# Editing a minibinder against a bacterial transcriptional regulator

A histidine on one of the target's helices stood out in this site, hydrogen bonding to both the backbone and a side chain of the starting binder. The target was a bacterial transcriptional regulator, possibly a single domain of it, and the binder was an 87-residue miniprotein that met it mainly through helices 2 and 3. Every structure and outcome here was computed, and none was measured.

Target sequence: MKLKYVRESEVLKALAHPVRLQMVEIITSLREDECSVSTIQKKLGMPQSTVSQHLQILRNKGIIEGNKRKAAICYRVKDRYAKEILRMLTGS

Starting binder: MPTEEENVRQVRRVLEEGRREGREKKGSDEAQEAVADFSYLFQDPLTNRFLDAINAARKAKDDESFRRALDRAERLYEQRVRKARRQ

The two are predicted to dock like this:
């Protein structure tokens, strides 16, 4: 018998950090013309080197994806469980 | 979340393993988390410089550049650990 919730468990583990939860919330709220790392950094109030460490984890686990747009990488949340978890945390 | 003391030991192990295993061995999920925790627990300019050196080591294209970046990361790590409060 294979266990259920393997993917959901991986998503929960990747989100089990205050920086990463706030990153997903921020990325979800960004418009398409403001989805850059510098915008994320400014909204978090953390150095780019710190932001980079946490973005790498989220990207490696498939929670976010980056697409090259001209001179910058634009991030969006692609994992639907991550979106639902954030919706629950913020109320609605 | 580990304590600061636990995380310091975790990051020391990451650096030691990186030195031993070299440029081509991919770091584990645990190693990535330890460095990410360090970035959160120790928020100051020394830590930022340490993280930049870690990123340079990750991007290194030859063994010499990797070793130089790792040497720099180790020095910055030790400076940051020494700065941590002990009466």

Each variant carried one binder edit and was compared with the parent sequence, the best design up to that point.

## 1. L51V

L51V scored below the parent sequence and was dropped. On binder helix 3, Leu51 had rested against the target's Ser49 and Gln53. With valine, no reliable complex was predicted, perhaps because the shorter side chain could not reach them.

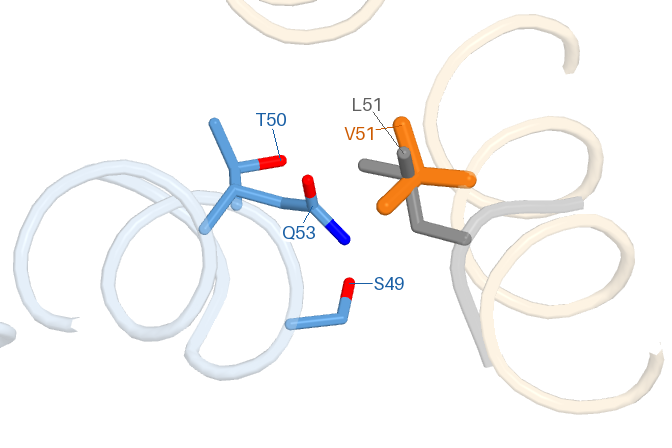
L51V beside target Ser49, Thr50 and Gln53, with the old side chain gray, the new one orange and target residues blue. Only one of the repeated predictions is pictured each time, with dashes for its possible hydrogen bonds; the text goes by what most predictions agree on, which may be fewer bonds.

## 2. E33F

E33F scored far above the parent sequence and was carried forward. Glu33, on binder helix 2, had formed a salt bridge with target Arg20, whereas phenylalanine packed against the target's Lys13, Ala14, Arg20 and Ile57. Lysine and arginine have long hydrocarbon stems, so this patch probably offered a ring more nonpolar surface than its charges suggested. Nearby, binder Glu30 gained a salt bridge to target Lys13, and binder Ala36 settled against target His54.

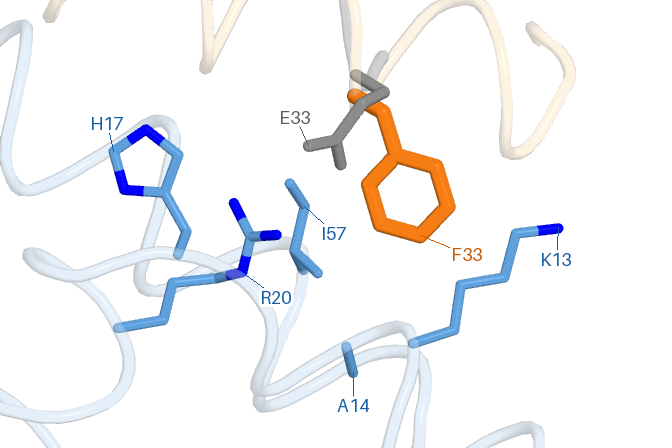
E33F among target Lys13, Ala14, His17, Arg20 and Ile57.

## 3. N48Q

N48Q scored above the parent sequence and was kept alongside E33F. Both amides, on binder helix 3, lay against target Pro47. The new contacts arose elsewhere: binder Ser39 met target Gln53, and binder Asn55 hydrogen bonded to target Ser52. The longer side chain may have adjusted how the helices sat.

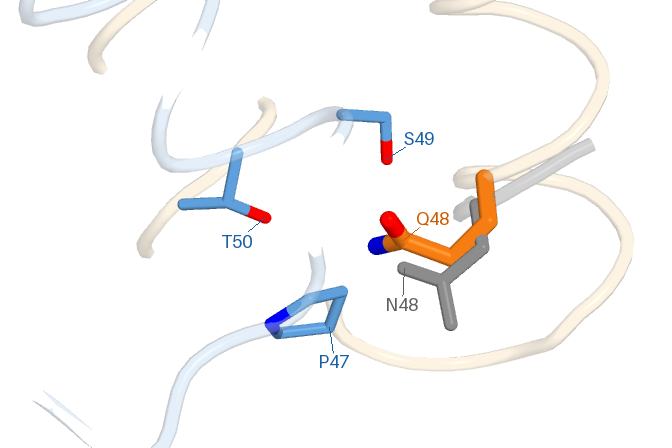
N48Q near target Pro47, Ser49 and Thr50.

## 4. Q32Y

With Q32Y, the design scored far below the parent sequence. Gln32 of binder helix 2 had leaned on target Ile57, and the tyrosine variant could not be placed with confidence. A flexible, polar amide may have suited this spot better than a ring.

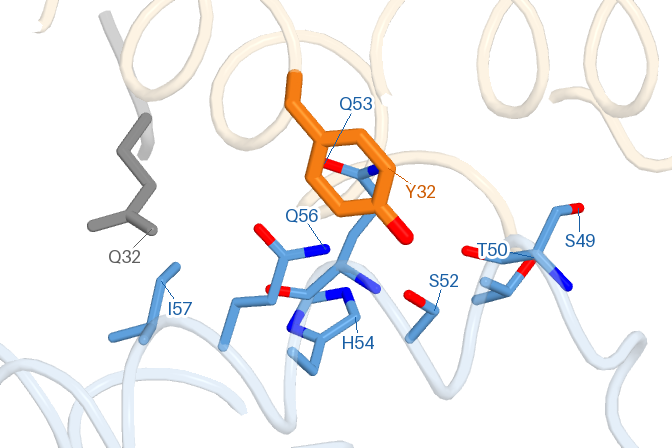
Q32Y overlaid on the parent's pose, with target residues including Gln53, His54 and Ile57.

## 5. N55Y

N55Y scored far below the parent sequence. From binder helix 3, Asn55 had hydrogen bonded to the target's Ser52, Gln53 and Gln56, while tyrosine held no consistent contact. Binder Ser39 also left target Gln53, and a new hydrogen bond from binder Gln48 to target Thr50 did not compensate. The ring was probably too bulky for this polar cluster.

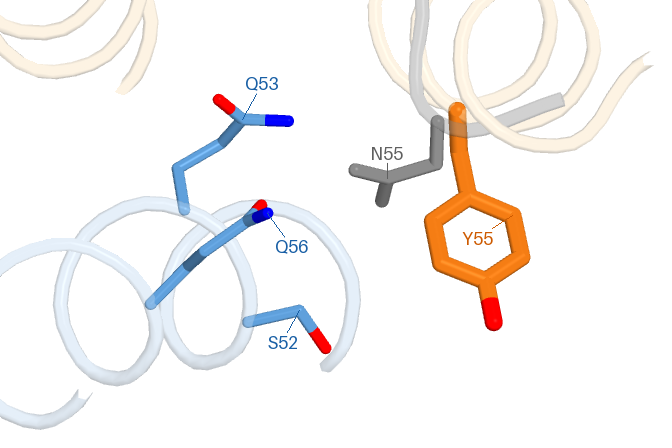
N55Y facing target Ser52, Gln53 and Gln56.

## 6. Y40F

The Y40F variant scored far below the parent sequence. Tyr40, on binder helix 2, had nestled against the target's His17, Val19 and Met46, and removing its hydroxyl left the binding mode uncertain. No hydrogen bond had been assigned to that hydroxyl, so the contacts did not explain the loss.

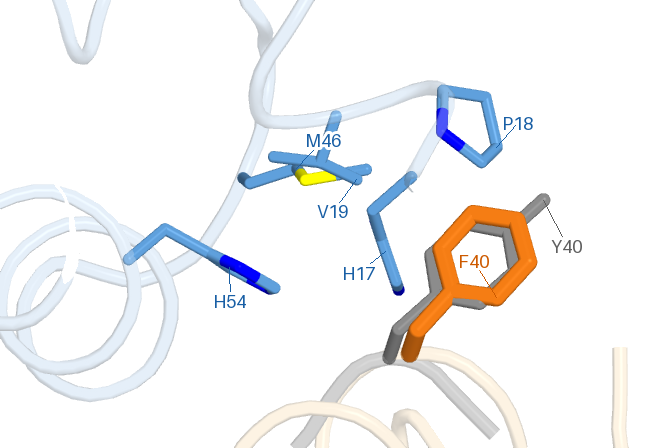
Y40F with target His17, Pro18, Val19, Met46 and His54.

## 7. Q32I

Q32I scored far below the parent sequence. Isoleucine might seem a natural partner for target Ile57, which binder Gln32 had touched, yet no dependable complex emerged. A nonpolar neighbor apparently did not make this a nonpolar position.

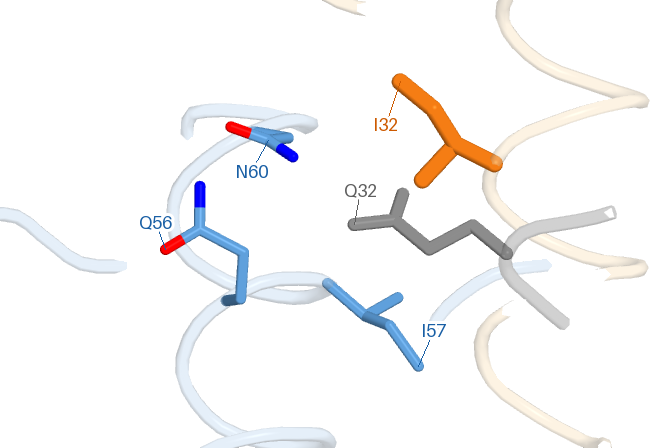
Q32I near target Gln56, Ile57 and Asn60.

## 8. R58Q

R58Q scored about level with the parent sequence and was not adopted. On binder helix 3, glutamine preserved arginine's hydrogen bonds to target Gln53 and Gln56, suggesting that these mattered more than the charge. Binder Ser39 and Leu51 lost their packing with target Gln53, and binder Asn55 its bond to target Ser52, at little apparent cost.

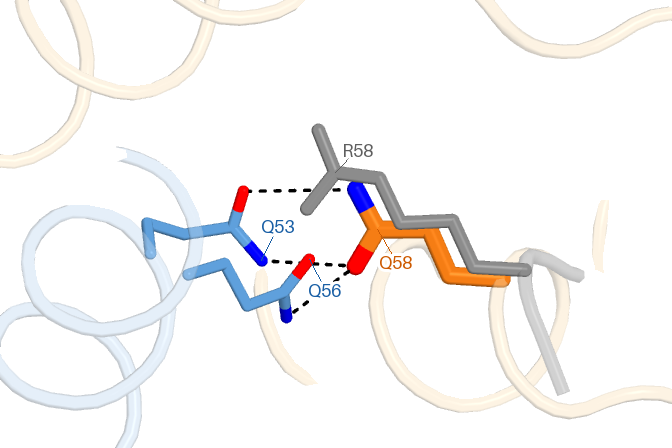
R58Q beside target Gln53 and Gln56.

## 9. Y40Q

Y40Q put the score far below that of the parent sequence. The binder's ring had covered target His17, Val19 and Met46, and with glutamine the model found no convincing placement. A thin, polar side chain probably could not replace that broad surface.

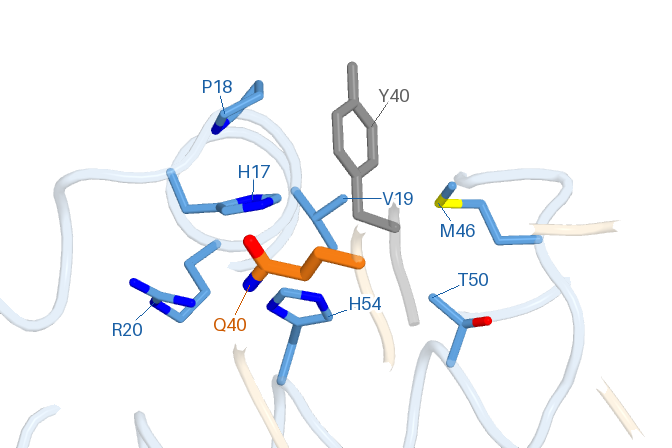
Y40Q overlaid on the parent's pose, with target residues including His17, Val19 and Met46.

## 10. F33Q

F33Q scored far below the parent sequence. Packing against the target's Lys13, Ala14, Arg20 and Ile57 gave way to a hydrogen bond with Arg20. Binder Asp37 gained a bond to target His17, while binder Asn55 lost its bond to target Ser52. Glutamate and glutamine had now both trailed phenylalanine, pointing to nonpolar coverage as the useful property.

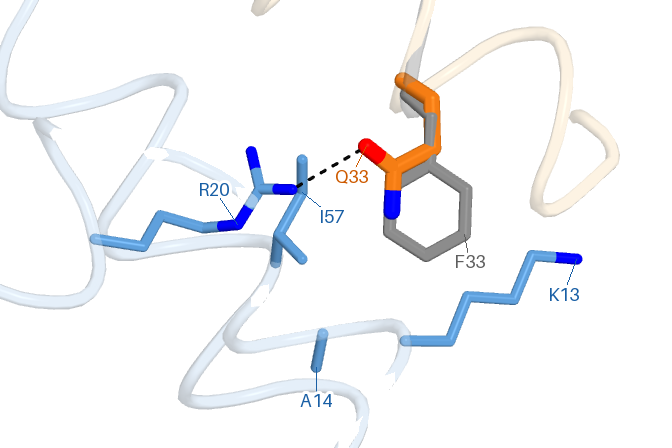
F33Q among target Lys13, Ala14, Arg20 and Ile57.

## 11. Y40L

The design carrying Y40L scored far below the parent sequence. Leucine still touched target Val19 and Met46, but traded His17 for Thr50 and His54. Binder Ser39 lost its hydrogen bond to target His54 and its packing with Gln53, and binder Asn55 let go of target Ser52. Given the phenylalanine and glutamine results, the position seemed to need tyrosine's ring and hydroxyl together.

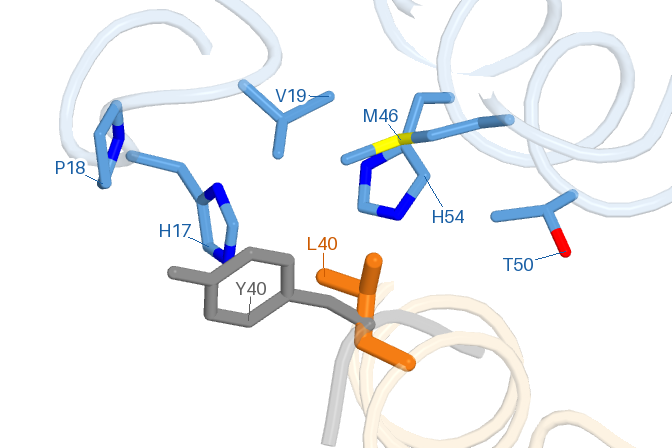
Y40L with target residues including His17, Val19, Met46, Thr50 and His54.

## 12. A36P

A36P scored far below the parent sequence. Ala36, on binder helix 2, had sat against target His54 and hydrogen bonded to it through the backbone. Proline gave no trustworthy pose. It lacks a backbone NH and tends to kink helices, which probably disturbed this close approach.

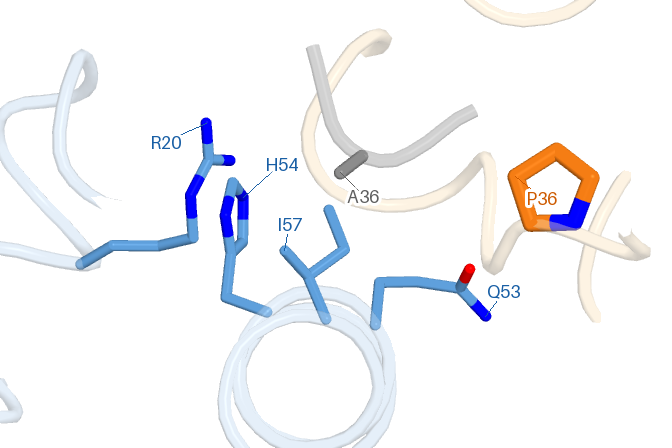
A36P overlaid on the parent's pose, near target Arg20, Gln53, His54 and Ile57.

## 13. D29W

For D29W, the score fell far below that of the parent sequence. Asp29 of binder helix 2 had formed a salt bridge with target Lys61, and the variant's docking was uncertain. Lost charge pairing, added bulk or both may have been responsible.

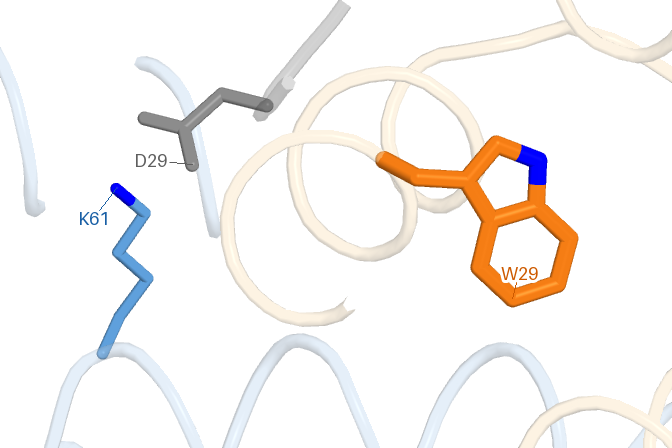
D29W overlaid on the parent's pose, beside target Lys61.

## 14. R58F

R58F scored below the parent sequence. Binder Arg58 had hydrogen bonded to target Gln53 and Gln56, but phenylalanine found no lasting partner, and binder Asn55 lost its bonds to target Ser52 and Gln53. Since glutamine had been tolerated, hydrogen bonding was the likely requirement.

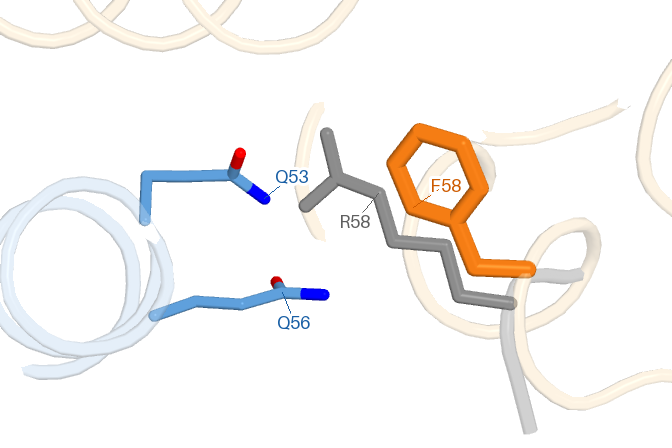
R58F facing target Gln53 and Gln56.

## 15. Q43L

Q43L scored far below the parent sequence. Gln43, in a binder loop, had only grazed the target's Met46, Pro47 and Thr50, yet leucine left the complex poorly defined. Such faint contacts did not account for the drop.

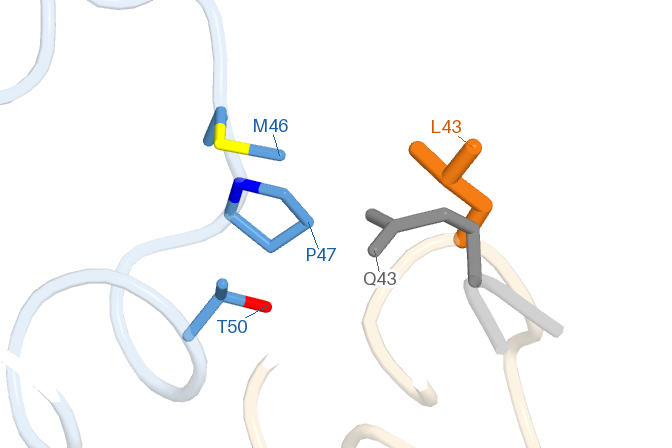
Q43L overlaid on the parent's pose, near target Met46, Pro47 and Thr50.

## 16. Q32L

The Q32L variant scored far below the parent sequence. Where binder Gln32 had met target Ile57, leucine yielded no credible arrangement. Tyrosine, isoleucine and leucine differ in shape, so their shared loss suggested a role for the amide, although the packing contact did not reveal one.

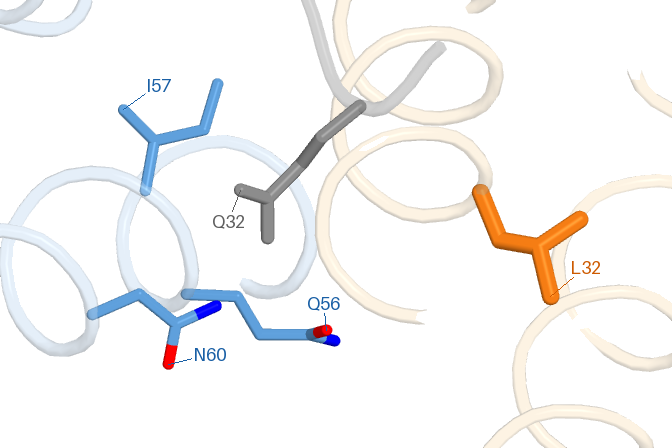
Q32L overlaid on the parent's pose, near target Gln56, Ile57 and Asn60.

## 17. Q48I

Q48I scored far below the parent sequence. Isoleucine kept glutamine's contact with target Pro47. Binder Asn55 lost its bond to target Ser52, but that had also happened with R58Q, so the contacts explained little. Branching near the backbone may have suited helix 3 less than a long, flexible amide.

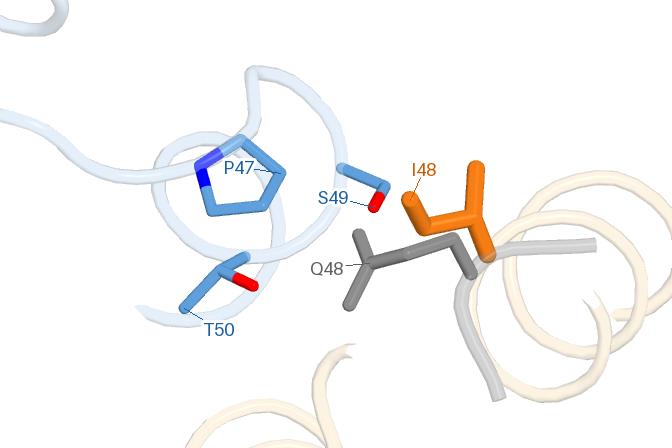
Q48I beside target Pro47, Ser49 and Thr50.

## What the target wants from a binder

The best design carried E33F/N48Q. It scored far above the starting binder, and its interface was predicted with confidence.

Final binder: MPTEEENVRQVRRVLEEGRREGREKKGSDEAQFAVADFSYLFQDPLTQRFLDAINAARKAKDDESFRRALDRAERLYEQRVRKARRQ

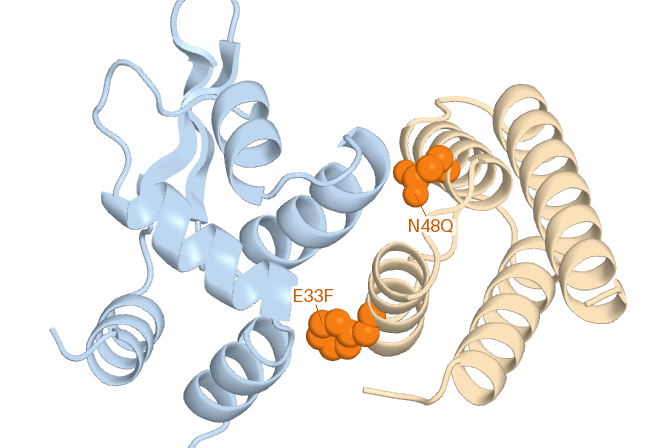
The final complex, with the target pale blue, the binder pale orange and the E33F/N48Q side chains as orange spheres.

On binder helix 2, the predictions favored phenylalanine at 33 to cover target Lys13, Ala14, Arg20 and Ile57, and specifically tyrosine at 40 against target His17, Val19 and Met46. The binder's small Ala36 and Ser39 engaged the prominent target histidine, His54, though Ser39 was never varied. The predictions also favored keeping binder Asp29 opposite target Lys61, and binder Gln32 beside target Ile57.

On helix 3, they favored glutamine at 48 against target Pro47, leucine at 51 against target Ser49 and Gln53, and hydrogen bonding partners for the polar face formed by target Ser52, Gln53 and Gln56: asparagine at 55, and arginine or glutamine at 58.

The binder changes predicted to be worth avoiding were proline at 36, valine at 51, polar replacements for Phe33, any tested substitute for Tyr40, and aromatic or aliphatic side chains in place of the polar ones at 29, 32, 43, 48, 55 and 58.